# Changing a minibinder against 7,8-dihydroneopterin aldolase

The target is 7,8-dihydroneopterin aldolase from Alphaproteobacteria.

Target sequence: MTVGKMELVKPANIADARAAIRHVFIRDLELSCLIGVYQHEKEAAQRVRINLDLAVREGEPGGELHDDLANVVCYEQLSNGVRDLVGRGHTNLVETLAEEIANMCLTDGRVRSARIRVEKLDVFEDTASVGVEIERFNPEI

Starting binder: DSDIIRIILTFRIDDEELLEILVAALQGIAELTVYEEDDGGYLRVSIPFDYDEDDIDEKARWIIRMVRDIEERFKERKEEEEEE

All structures described here, and all gains, losses and neutral effects, are computed rather than measured.

## L9→F

L9, on the binder's first strand, rests against target V130. The L9→F substitution is predicted to reduce affinity greatly, so the starting design remains the incumbent, the best design so far. The mutant cannot be placed reliably on the target. The rigid ring may be too large for the space that leucine fills.

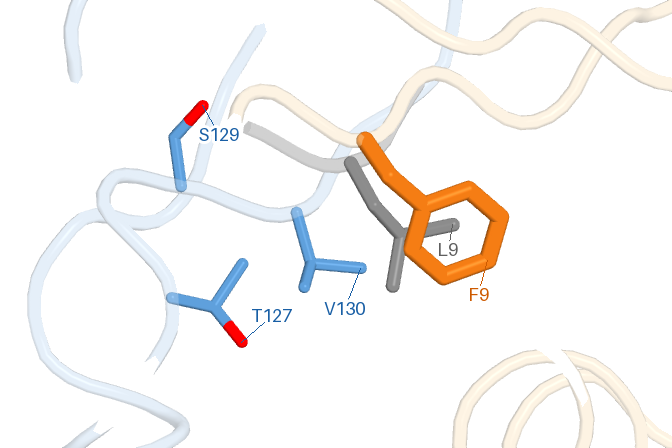
L9→F near target T127, S129 and V130, with the old side chain gray, the new one orange and target residues blue. Dashes in these pictures mark polar contacts in a single prediction; the description keeps to bonds found in a majority of the models.

## I8→V and D57→E

Binder I8 lies against target R117, V132 and E133 and pairs with the G131 backbone; binder D57, on the second helix, grazes target Y38. The mutant is predicted to associate about as readily as the incumbent and is not kept. Valine preserves isoleucine's contacts. The glutamate forms a salt bridge with target K120 but approaches E41, so attraction and repulsion may cancel.

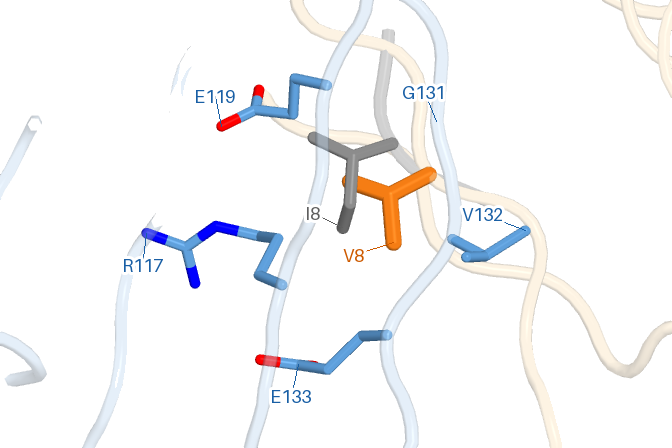
I8→V near target R117, G131, V132 and E133.

## S2→H and E37→R

Binder S2 brushes target F137, while E37, on the binder's second strand, has no lasting target contact. Placed in the incumbent, S2→H and E37→R shift predicted binding favorably, and both are carried forward. Histidine makes only glancing contacts, whereas arginine forms a salt bridge with target D28, despite the nearby positive R49. That bridge is the likelier source of the gain, although neither change is tested alone.

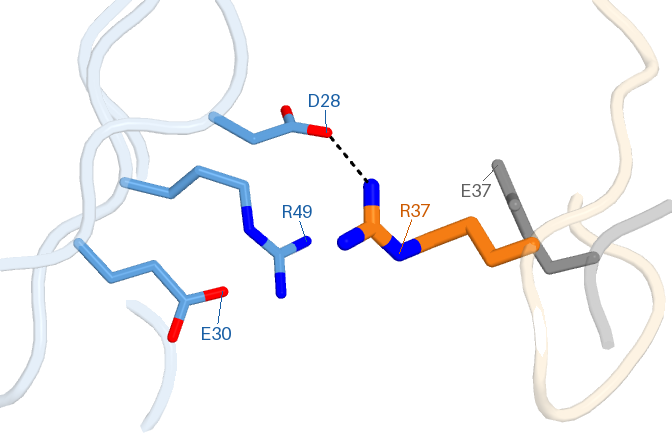
E37→R near target D28, E30 and R49.

## T10→V and R61→L

On the binder's first strand, T10 hydrogen-bonds to target E119 and S129; on its second helix, R61 leans on target F124. The mutant is modelled as a far worse binder than the incumbent. Leucine still meets F124 and valine keeps the backbone pairing, but threonine's side-chain hydrogen bonds vanish, and binder I8 leaves target R117. The missing hydroxyl is a plausible cause, though R61→L may contribute.

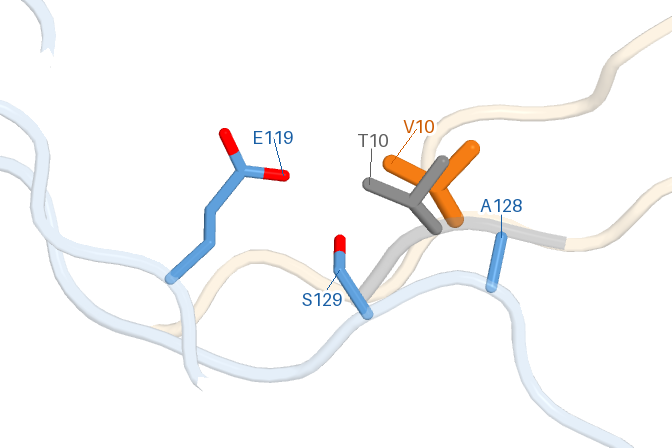
T10→V near target E119, A128 and S129.

## Y42→I

Y42, on the binder's third strand, sits against target A128. The Y42→I substitution sharply reduces predicted affinity. No dependable bound arrangement emerges, so contacts cannot explain the loss, but a short, branched side chain may be a poor replacement for the broad ring.

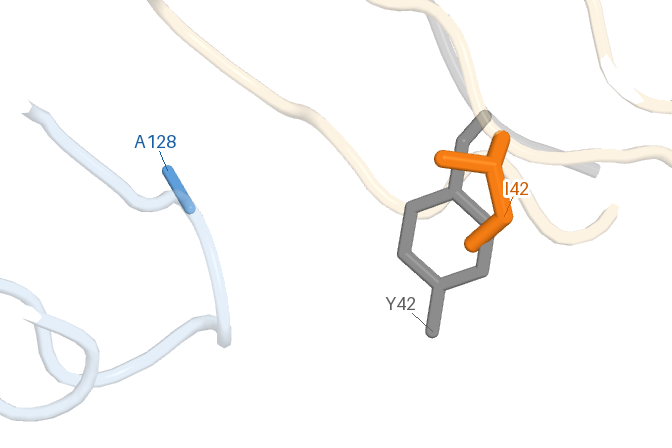
Y42→I near target A128.

## I5→T and F11→Y

Toward opposite ends of the binder's first strand, I5 touches target I134 and F11 touches target T127. The mutant is expected to associate far more readily than the incumbent, and both changes are kept. Threonine retains I134 and adds a hydrogen bond to target R136, as does the backbone of binder I4. Tyrosine extends the ring's contact to target D126. These additions apparently outweigh losses that include the salt bridge from binder D3 to R136, but the credit cannot be divided.

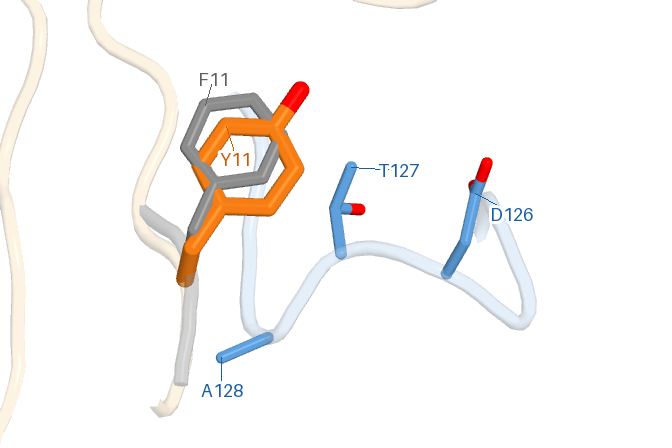
F11→Y near target D126, T127 and A128.

## Y42→V

Binder Y42 still contacts target A128. Introduced into the incumbent, Y42→V shifts computed binding very unfavorably. Valine makes no stable target contact, and binder I8 loses its packing against target E119 and G131. The tyrosine may therefore help to position the first strand.

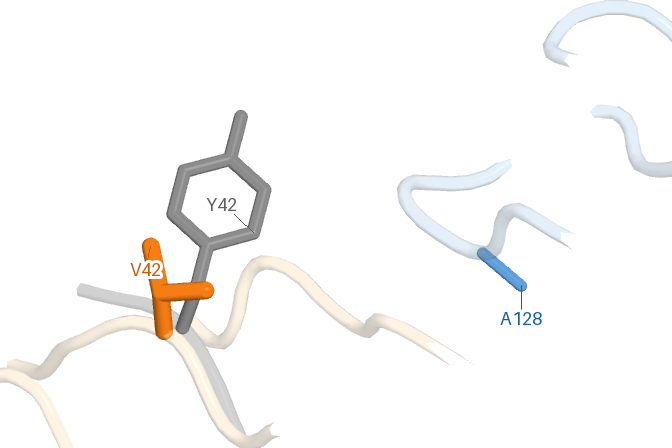
Y42→V near target A128.

## D1→S and T10→N

Binder D1 forms a salt bridge with target R112 and touches F137, while binder T10 hydrogen-bonds to target S129. The mutant is predicted to be about as good a binder as the incumbent, which stays. Serine gives up the terminal contacts, and asparagine hydrogen-bonds to target E119 and S129. Unless the effects offset each other, those terminal contacts matter little and position 10 accepts another small polar residue.

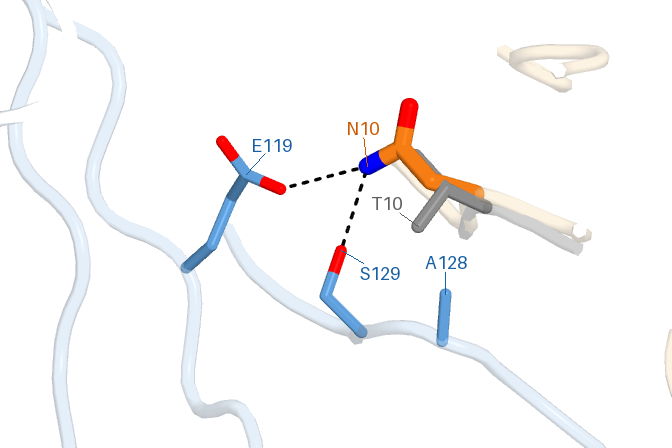
T10→N near target E119, A128 and S129.

## T10→V and Y51→P

Binder T10 bonds to target S129, and Y51, in a binder loop, lies against target E95 and E99, hydrogen-bonding to the latter. Together the substitutions reduce predicted affinity. Valine keeps the backbone pairing with target A128 and S129, while proline loses the loop's contacts. Each change removes a hydrogen-bonding hydroxyl, so either could be responsible.

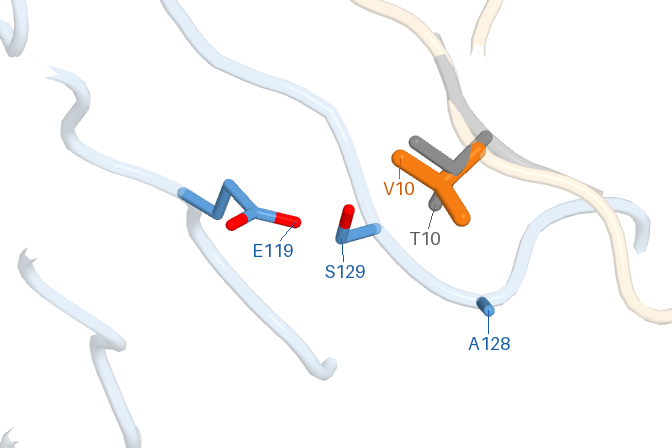
T10→V beside target E119, A128 and S129.

## F49→N

F49, in the same binder loop, has no persistent target contact at this stage. The F49→N mutant is predicted to associate less readily than the incumbent. Asparagine also makes none, so direct contacts do not explain the result. Contacts along the binder's first strand rearrange, suggesting that the ring may support the binder's own structure.

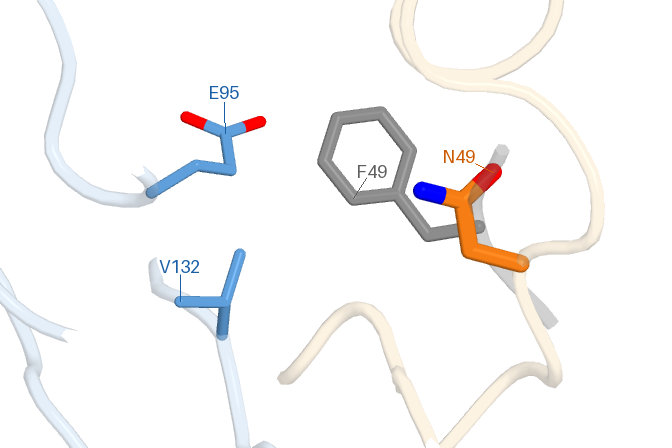
F49→N near target E95 and V132.

## D1→W and I56→T

Binder D1 meets target R112 and F137, while I56, on the binder's second helix, just reaches target V132. In the incumbent, D1→W and I56→T shift modelled binding unfavorably. Neither new residue holds a target contact, the binder moves, and its Y51 no longer rests on target E95. Since losing the D1 contacts appears tolerable in the serine mutant, the polar residue at 56 is the stronger suspect.

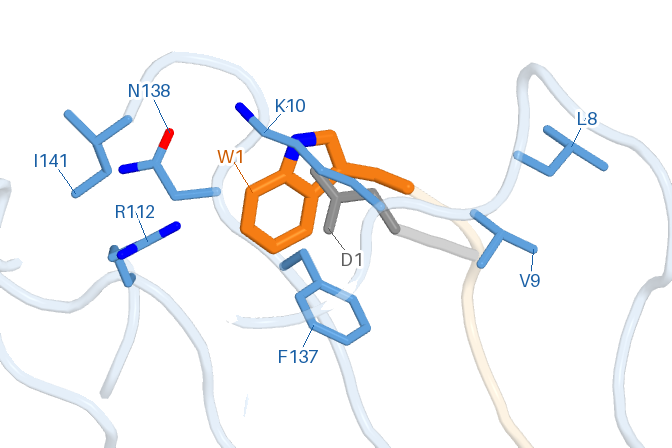
D1→W near target K10, R112, F137 and I141.

## Y42→I with T5 and Y11 present

This change to binder Y42, which touches target A128, is now made in an incumbent carrying I5→T and F11→Y. The mutant is predicted to be a far worse binder. Isoleucine does not engage the target, and binder T10 loses its backbone pairing with A128. As with valine, a branched aliphatic residue seems unable to support the first strand as tyrosine does.

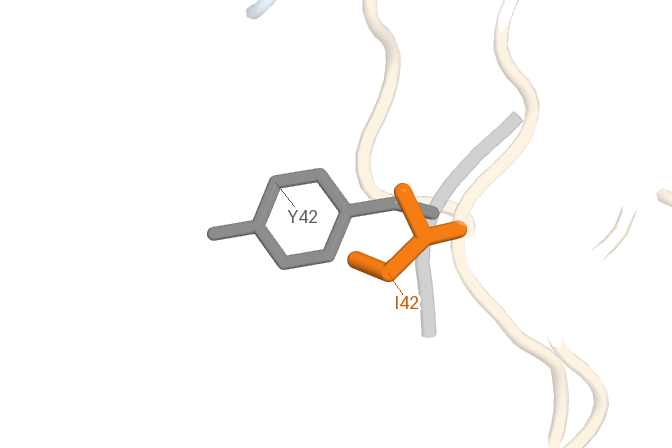
Y42→I with the old binder laid onto the new pose and no target residue close enough to draw.

## I56→F

Binder I56 only skims target V132. The I56→F substitution enhances predicted affinity and is carried forward. The ring spreads across target V94, V130, G131 and V132, and binder R61 settles against target F124. This single change isolates position 56, where the larger side chain probably covers a hydrophobic patch that isoleucine scarcely reaches.

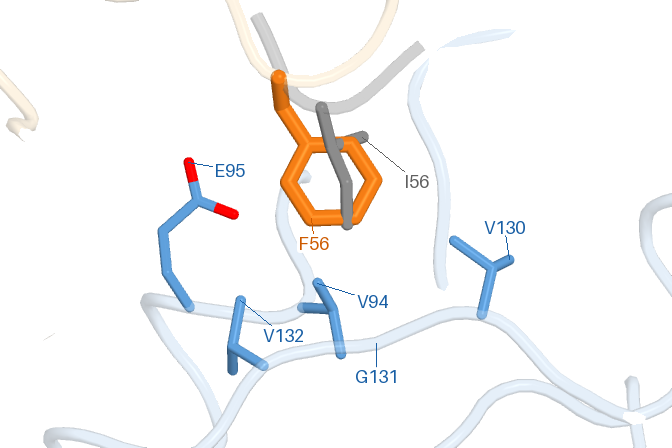
I56→F near target V94, V130, G131 and V132.

## D1→M and F56→M

Binder D1 touches target F137, and binder F56 covers the valine patch. The mutant is expected to associate less readily than the incumbent. M1 merely brushes F137, and M56 keeps only target V94. Hydrophobicity alone seems insufficient at 56, since a slender, flexible chain covers less of the patch than a ring.

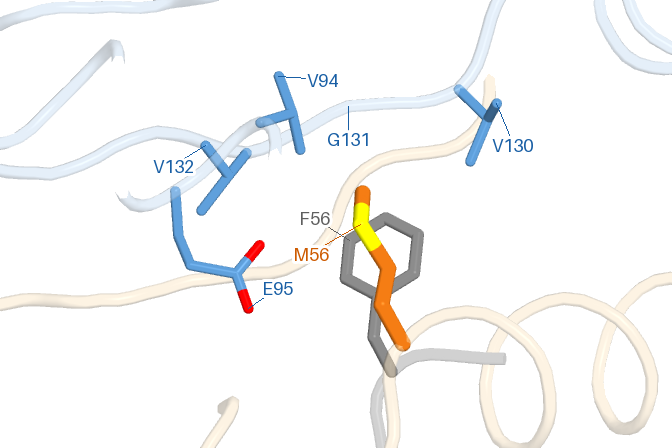
F56→M near target V94, V130, G131 and V132.

## I8→F and Y11→F

Binder I8 lies against target R117, V132 and E133, and binder Y11 against target D126 and T127. Placed in the incumbent, these changes leave predicted binding about where it was and are not kept. F8 adds packing on target E119 and G131, while F11 loses D126. Either the effects cancel, or both are small and I5→T supplies much of the earlier gain.

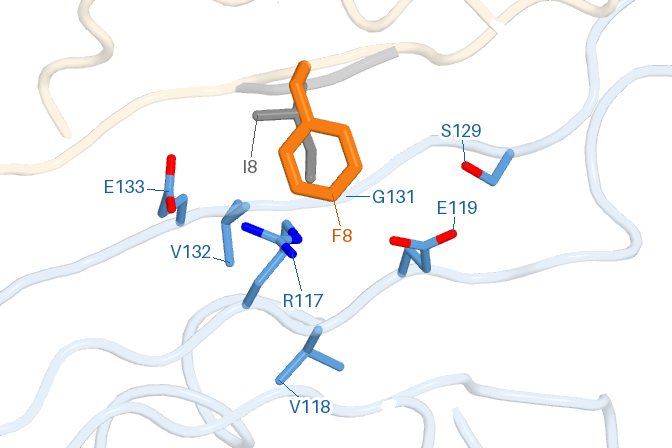
I8→F near target R117, E119, G131, V132 and E133.

## H2→D and R37→H

Binder H2 grazes target F137, while binder R37 bridges to target D28 and lies against R49. The mutant is computed to bind about as well as the incumbent, which is retained. Both new residues make only marginal contacts. Relief of repulsion from R49 may offset the lost bridge. Binder Y42 also leaves target A128, suggesting that this contact alone does not explain the tyrosine's value.

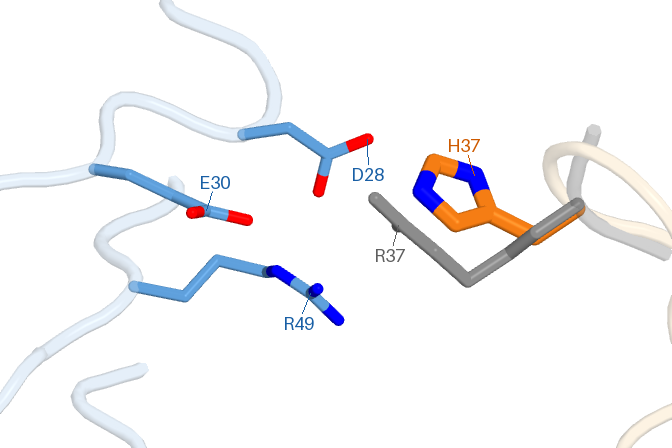
R37→H near target D28, E30 and R49.

## I7→Y

I7, on the binder's first strand, lightly touches target G131. The I7→Y substitution reduces predicted affinity. Tyrosine hydrogen-bonds to target E95 and lies against it and V132, but binder Y51 loses its E95 contact and its hydrogen bond to target E99. Binder I4 also loses packing on target E135. The new ring probably competes with Y51, costing more than it adds.

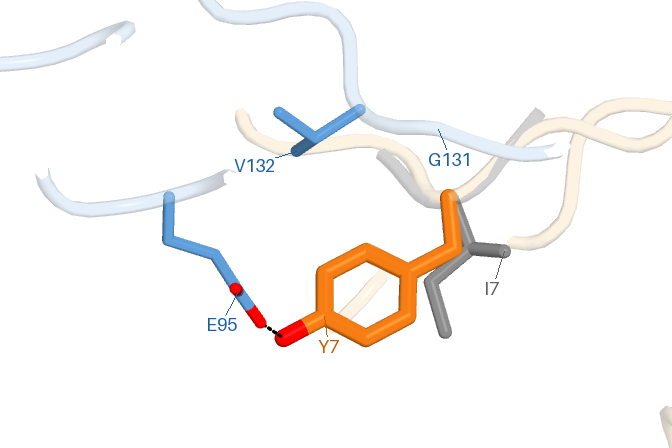
I7→Y near target E95, G131 and V132.

## R37→I and F56→H

Binder R37 pairs with target D28, and binder F56 covers the patch around target V130. The mutant is predicted to associate far less readily than the incumbent. Isoleucine hardly reaches D28, and histidine makes no lasting contact. The more polar ring probably suits the valines poorly, although the lost salt bridge may share the blame.

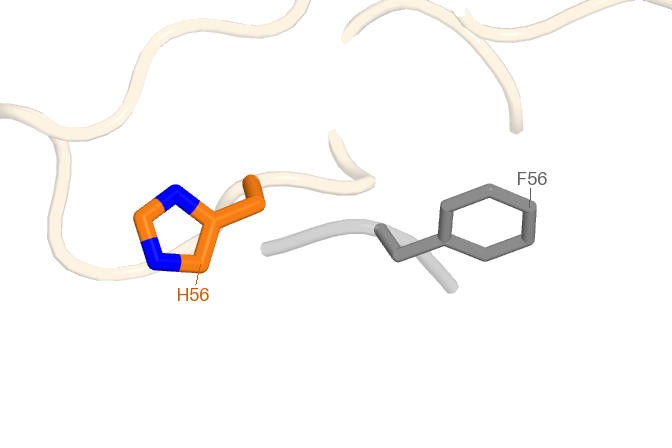
F56→H with the old binder laid onto the new pose and no target residue within drawing range.

## The final design and what the target favors

The best design carries S2→H, I5→T, F11→Y, E37→R and I56→F. It is predicted to bind far better than the starting design, with a confidently modelled interface.

Final sequence: DHDITRIILTYRIDDEELLEILVAALQGIAELTVYERDDGGYLRVSIPFDYDEDDFDEKARWIIRMVRDIEERFKERKEEEEEE

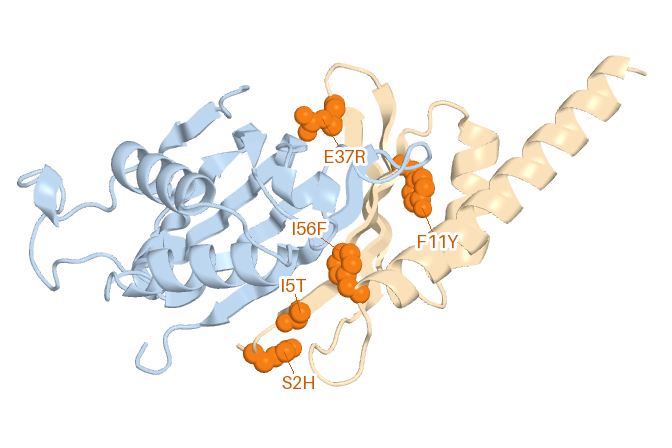
The final complex, with the target pale blue, the binder pale orange and side chains that differ from the start as orange spheres.

The predictions favor a binder whose first strand pairs with the target strand from A128 to E135, through the backbones of binder residues 4, 6, 8 and 10. Along this binder strand, they prefer leucine to phenylalanine at 9 and appear to favor a small hydrogen-bonding residue at 10, while 8 seems to tolerate hydrophobic residues of several sizes. Binder T5 and Y11, reaching target R136 and D126, are favored as a pair.

Beyond the strand, the clearest predicted preferences are phenylalanine at binder position 56, covering target V94, V130 and V132, and the binder's existing rings at Y42 and F49. In the final model, F49 also meets target E95 and V132. Binder Y51 beside target E95 and E99 appears worth keeping, while R37 opposite target D28 seems suitable but not essential.

The predictions argue against branched aliphatic residues at binder position 42, polar or slender ones at 56, and tyrosine at 7, where new contacts come at the expense of existing ones.